Target, the bacterial ATP-dependent helicase HrpB (possibly a single domain): MPSGSRVRVDYADPAAPVLAVKLQETFGWADAPRVAGGRVPVLLHLLSPAGRPVAVTADLASFWRTGYPQVRAELRGRYPRHPWPEDPTTAEPTRRAAPRRR

Starting binder, a 113-residue nanobody: QVQLQESGGGLVQPGGSLRLSCAASGTTVEEDYFGWYRQAPGKERELVASITPLGFTNYAESVEGRFTISRDNVKNTLYLQMNSLKPEDTAMYYCRDFESKSWGQGTQVTVSS

This is the structural model for those sequences.
């Protein structure tokens, strides 16, 4: 992702850049975004709505197949107002999707 | 002051199994998130498995179903169980504490007939 406003790459280790992002903001991604011609691998730190790590992966497609179902099953009860689609690769990204009843 | 010490590597035939260990100090395997990387000759290191404090695990596609990451919170040790080993799994294996960005020294795994 070349310039997403909700995405910051941490270059504190320039040989191993980290992209920390809330999981719901990655919905719709089939793979990690390509940057600078795709030459630098980016390690994803996927976060809960509260900002805690729920996955660390360099292979987002594999995470969607095998890791995300575990995370969804465990966390959707804690965060019922956030979206937890069964197929996140076709879902729209959200930062916060809780319907507000008022 | 995080220190990570890998062990358990060796020479094994295709189809064999090994269990790698990573003894940690200066951190707790229960509270931080950890991973196993490997680096084959002439290749870049790759993350093969990770585990988070809540116990969520993730695996690279190339090792899924064959490798299992786990931890023993009493011994403060991270493990990688490697089954159905293939020559392509030959590499130096490293554990890493993602929070402190610390690496271990590595343990060699060689899968060869």

The site combined target strands (L43, H45 and V54 through T57), helical residues between S62 and L75, and loop residues including D13, R52 and P53. The nanobody met it largely through CDR2, with contributions from CDR1, CDR3 and the framework. Numbering runs sequentially along each chain, without an antibody scheme. Nothing here was made or assayed; all structures and effects on binding are computed predictions.

## Round 1: F56P

Binder F56, in CDR2, lay against target V54, Q70, V71, E74 and L75. With proline there, the design was expected to be a weaker binder. It could not be placed reliably on the target. Proline's small ring probably could not span this patch between strand and helix, and it also constrains the backbone.

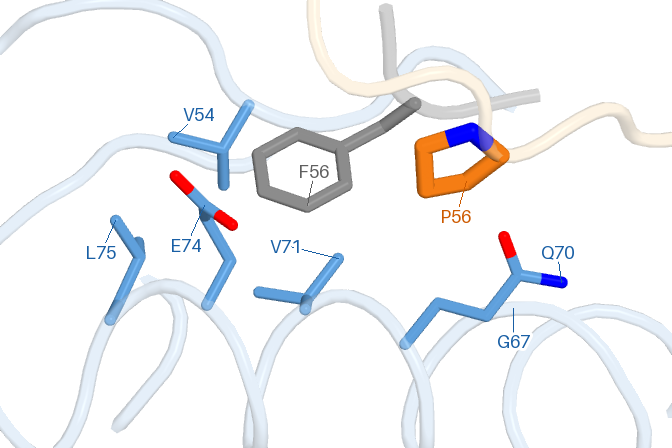
F56P near target V54, Q70, V71, E74 and L75, with the old side chain gray, the new one orange and target residues blue. Dashes in these pictures mark polar contacts in a single prediction; the discussion ignores those that don't recur across predictions.

## Round 2: S50Y

Binder S50, also in CDR2, rested on target V56 and hydrogen-bonded to its backbone. The swap to tyrosine was a predicted loss. The binding mode became uncertain, plausibly because a large ring could not fit where serine's short hydroxyl had reached the strand.

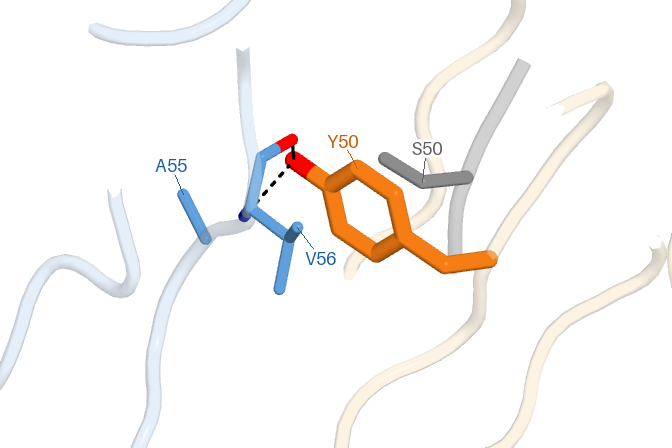
S50Y with target A55 and V56.

## Round 3: F56H

Histidine replaced the binder phenylalanine that covered target V54 and the helix face around V71. The variant came out behind in the prediction, and no dependable complex emerged. Although aromatic, histidine is smaller and more polar, which may suit the valine and leucine surface poorly.

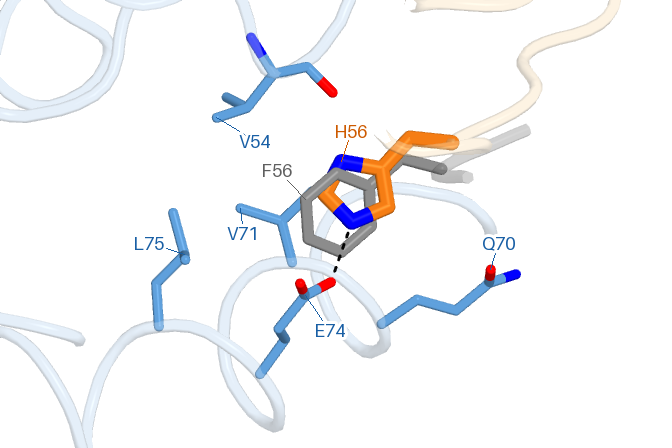
F56H among target V54, Q70, V71, E74 and L75.

## Round 4: F56Y and N58Y

Two CDR2 residues became tyrosine: F56, on the target's V54 and V71 patch, and N58, which touched target F63. The pair was predicted to bind worse than the incumbent, still the starting design. Its placement was unresolved. An added hydroxyl at 56 or added bulk at 58 could have interfered, but the effects could not be separated.

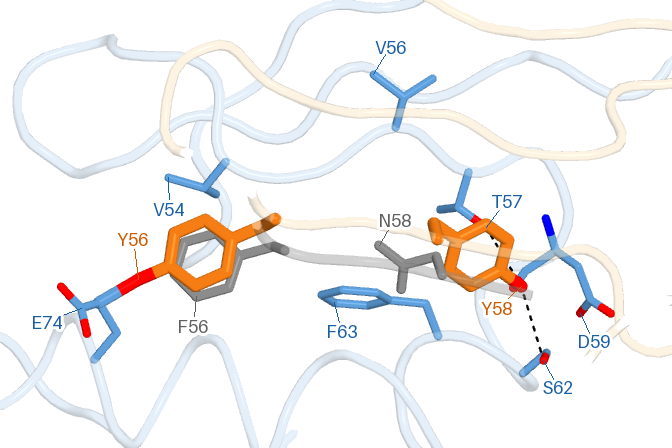
F56Y and N58Y with nearby target residues, including V54, F63 and E74.

## Round 5: P53V

The binder's P53, in CDR2, had no steady contact with the target. Valine left predicted binding about level, and the incumbent stayed. The new side chain only grazed target R52, while binder R96 lost its salt bridge to target D13. Position 53 appeared peripheral enough to tolerate a change.

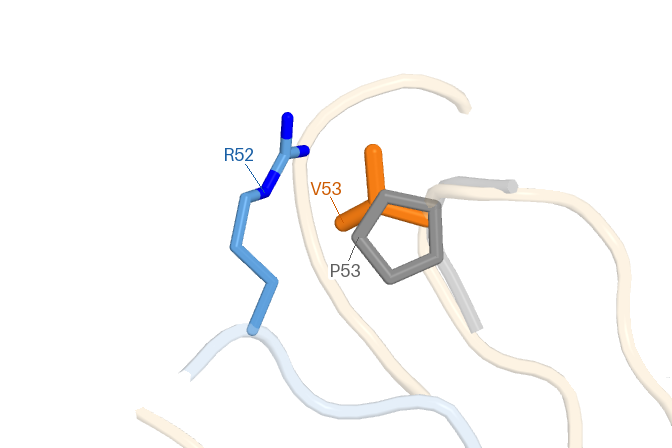
Binder P53V beside target R52.

## Round 6: S50E

Glutamate took the place of the binder serine bonded to the backbone of target V56. This was expected to hurt, and the modelling gave no trustworthy arrangement of the chains. A longer, charged side chain would probably be costly to bury beside valine, and a carboxylate cannot donate a hydrogen bond as serine can.

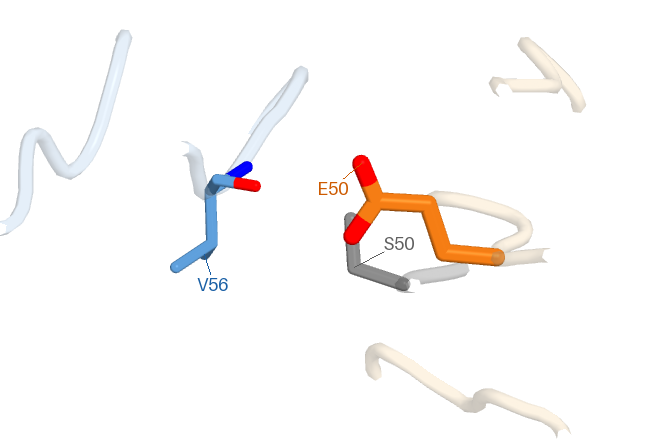
S50E next to target V56.

## Round 7: T52S and F98W

Binder T52, in CDR2, contacted target V54 and A55, while F98, in CDR3, lay on target L43 and V56. Changing them to serine and tryptophan produced a predicted loss. With no reliable complex to inspect, either the missing methyl group or the larger ring might have been responsible.

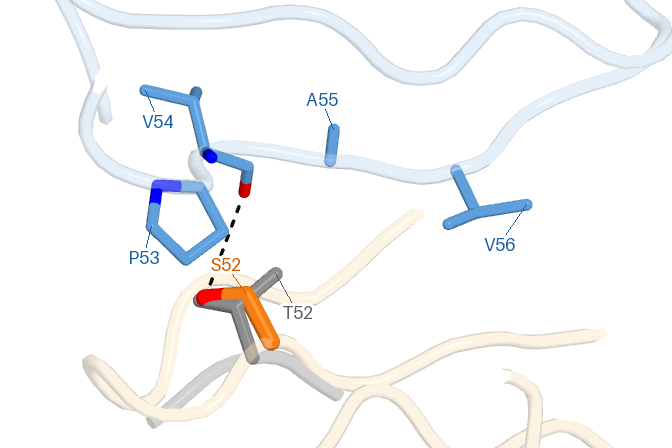
T52S with target P53, V54, A55 and V56.

## Round 8: Y59S and R96K

Binder Y59, in CDR2, hydrogen-bonded through its backbone to target S62, and R96, in CDR3, formed a salt bridge with target D13. The double swap made no clear difference in the prediction and was not kept. Both interactions survived, and binder L54 gained contact with target R52. That seemed reasonable, since serine retains the backbone and lysine the positive charge.

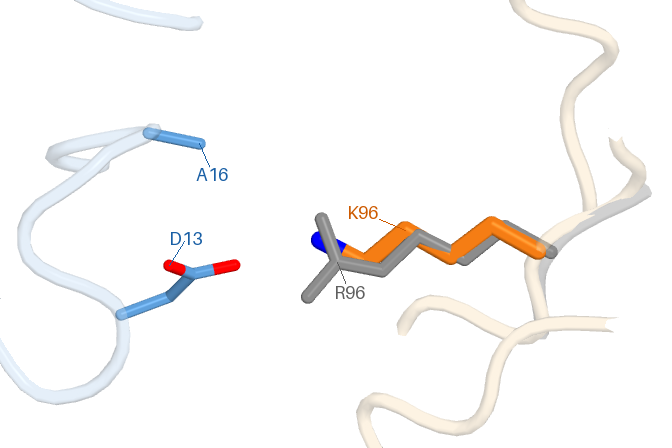
R96K with target D13 and A16.

## Round 9: T57I

The binder's T57, in CDR2, made only glancing contact with target G67 and Q70. Isoleucine there was expected to give a weaker binder. The model no longer settled on a convincing complex, which such light contacts did not explain. Threonine's hydroxyl or smaller size may have supported the loop beside F56.

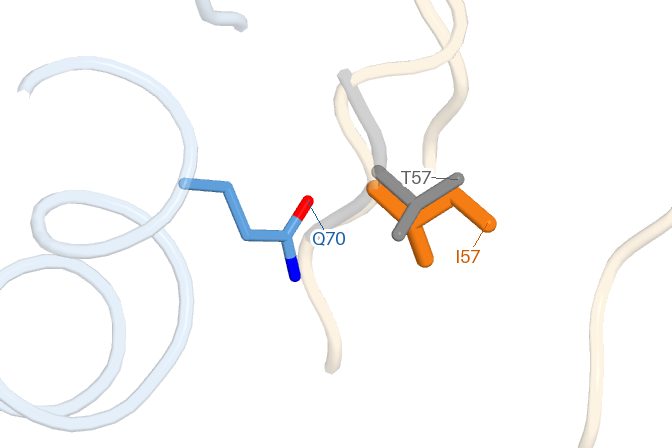
Binder T57I near target Q70.

## Round 10: S50P

Proline replaced binder S50, the hydrogen-bond partner of target V56. The design fell behind the incumbent in the prediction, with its position on the target in doubt. Proline lacks a hydroxyl and may distort the binder's strand. Together with tyrosine and glutamate, it suggested a need for a small hydrogen-bonding side chain here.

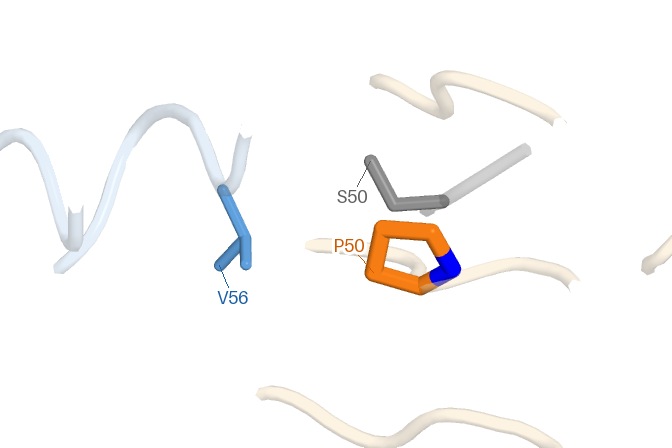
S50P alongside target V56.

## Round 11: Y33Q

Binder Y33, in CDR1, hydrogen-bonded to target H45 and pressed against H45, P53 and V56. The glutamine variant was predicted to bind better and became the incumbent.

Q33 kept contact with target P53 and V56 but left H45, which binder F98 now touched. Binder P53 met target P53 and binder L54 met target R52, although S50 lost its packing against target V56. A slimmer, flexible side chain may have let the neighbouring loops settle closer, outweighing the lost hydrogen bond.

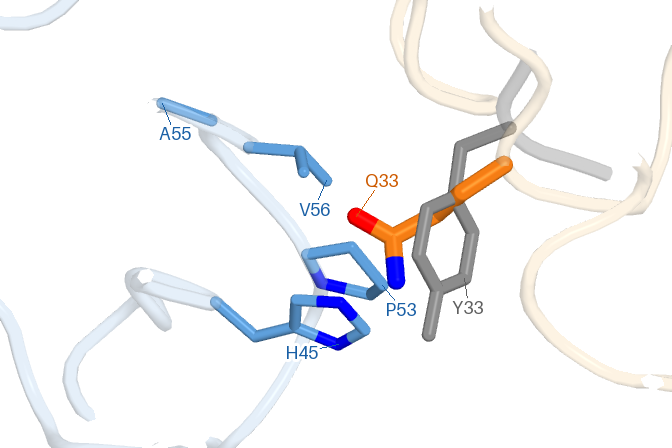
Y33Q with target H45, P53, A55 and V56.

## Round 12: Y59H

In the new incumbent, binder Y59 only brushed target S62. Histidine was expected neither to help nor to hurt, and was not carried forward. It brushed S62 in the same way, suggesting that the side chain at 59 did little at the interface.

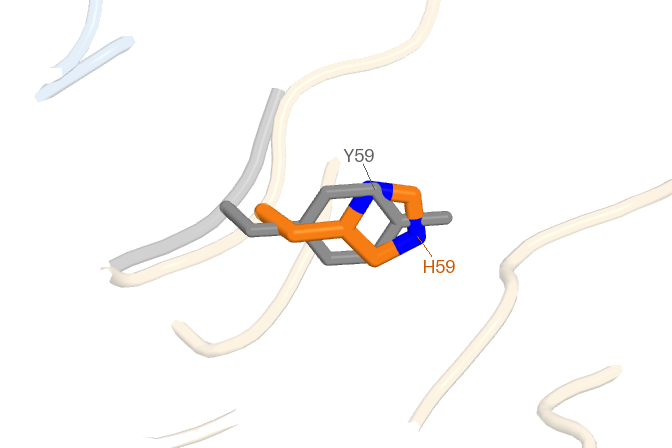
Y59H, with no target residue close enough to be drawn.

## Round 13: N58A

Binder N58 hydrogen-bonded to target T57 and leaned on target F63. Trimming it to alanine brought a predicted gain, and the swap joined Y33Q in the incumbent.

A58 made just faint contact with target V56, T57 and F63. Elsewhere, binder S50 regained its packing against target V56, T52 hydrogen-bonded to the backbone of target V54, and E61 made a backbone hydrogen bond to target D59. A salt bridge from binder K101 to target D10 disappeared. The smaller residue probably allowed CDR2 to sit more snugly along the target strand.

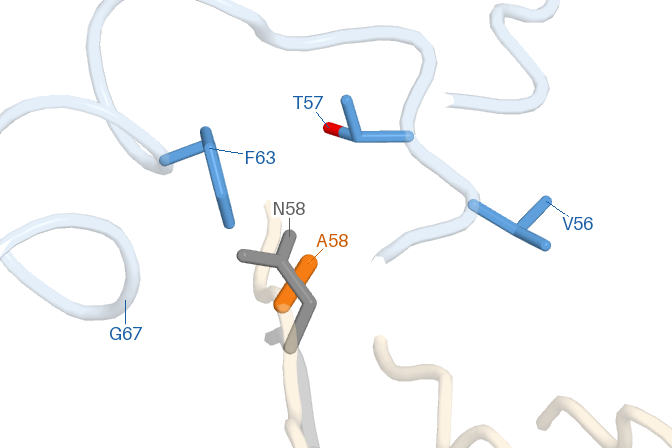
N58A near target V56, T57, F63 and G67.

## Round 14: D32N

Binder D32, in CDR1, had no persistent partner on the target. Predicted binding was essentially unchanged with asparagine, so the incumbent stood. N32 found no partner either, and the charge at this position seemed to matter little.

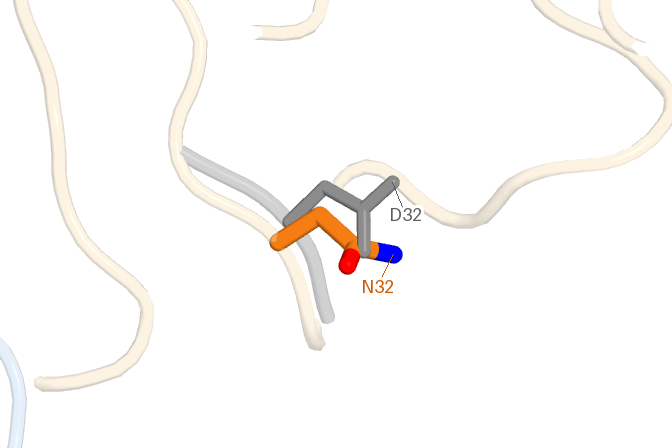
D32N, with no target residue within drawing range.

## Round 15: F56G

Glycine removed the binder's F56 side chain, which still covered target V54, Q70, V71, E74 and L75. The result was a large predicted loss. G56 scarcely reached target V54 and V71, and closer contact between binder A58 and target T57 and F63 did not compensate. Like the earlier swaps here, this pointed to the value of a large nonpolar ring on the patch.

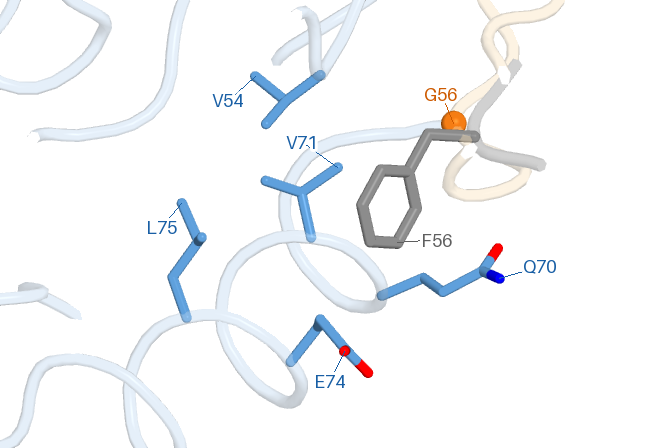
F56G with target V54, Q70, V71, E74 and L75.

## Round 16: Q33Y

Binder Q33, resting on target P53 and V56, was changed back to tyrosine. The design came out far behind in the prediction. Y33 touched those residues and target H45, but binder T52 lost its hydrogen bond to the backbone of target V54. The ring may have held CDR2 away from the strand, consistent with round 11.

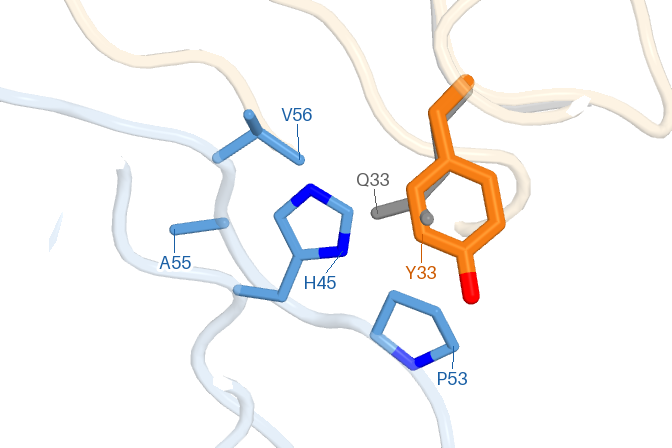
Q33Y among target H45, P53, A55 and V56.

## Round 17: P53S and Y59V

Binder P53 lightly touched target P53, and binder Y59 had a backbone hydrogen bond to target S62. With serine and valine in their places, the design was expected to be a stronger binder, and both swaps entered the incumbent.

Each new residue kept its predecessor's contact. Binder T52 shifted its hydrogen bond from the backbone of target V54 to that of target P53, and binder L47 lost contact with target V56. Removing proline may have relaxed CDR2, but valine at 53 had been neutral in the starting design, and neither swap was tried alone.

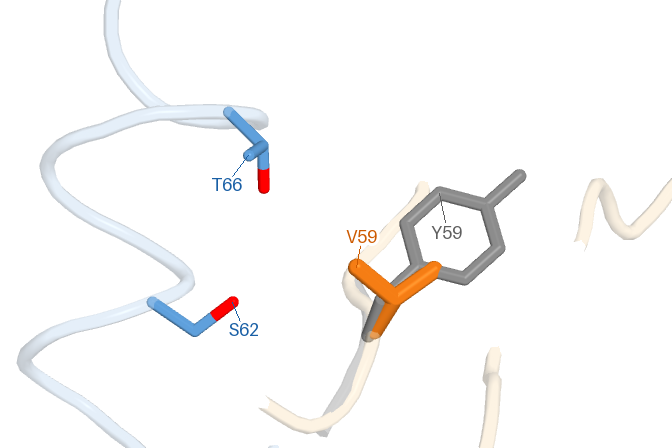
Y59V near target S62 and T66.

## Round 18: Q33H

Histidine replaced binder Q33, which still lay against target P53 and V56. This was expected to hurt, and glutamine stayed. H33 retained contact with target P53 but lost V56. As with tyrosine, a rigid ring seemed to fit this space less well than a flexible amide side chain.

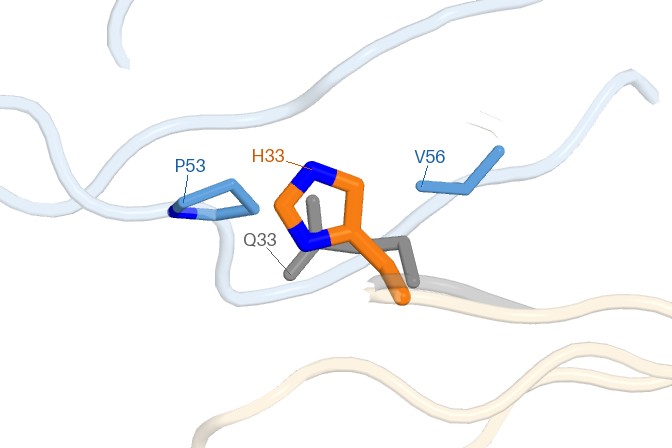
Q33H with target P53 and V56.

## The final design

The best design was the round 17 incumbent, carrying Y33Q, P53S, N58A and Y59V. It was predicted to bind far better than the start, with a confidently modelled interface.

Final sequence: QVQLQESGGGLVQPGGSLRLSCAASGTTVEEDQFGWYRQAPGKERELVASITSLGFTAVAESVEGRFTISRDNVKNTLYLQMNSLKPEDTAMYYCRDFESKSWGQGTQVTVSS

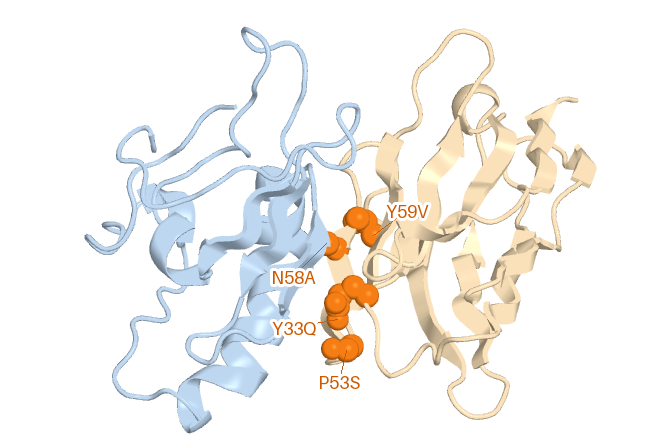
The final complex, with the target pale blue, the binder pale orange and side chains that differ from the start as orange spheres.

## What this target wants

The predictions favored a binder lying close along the target's P53 to V56 stretch. Binder S50 and T52 supplied small hydroxyl side chains that bonded to its backbone, while F56 covered target V54 and the helix face from Q70 to L75. Glutamine was preferred at binder position 33 and alanine at 58, even though each gave up a hydrogen bond.

Around that core, binder F98 lay on target L43 and V56, L54 touched target R52, and salt bridges joined R96 to target D13 and E64 to target R65. Lysine also kept the bridge at 96. Binder position 59 reached target S62 through its backbone and accepted varied side chains, and positions 32 and 53 were also tolerant.

The predictions argued against bulk, negative charge or proline at binder position 50, smaller or more polar residues at 56, aromatic rings at 33, and isoleucine at 57. Overall they favored keeping the phenylalanine at 56 and choosing modest side chains nearby that let CDR2 approach the target strand.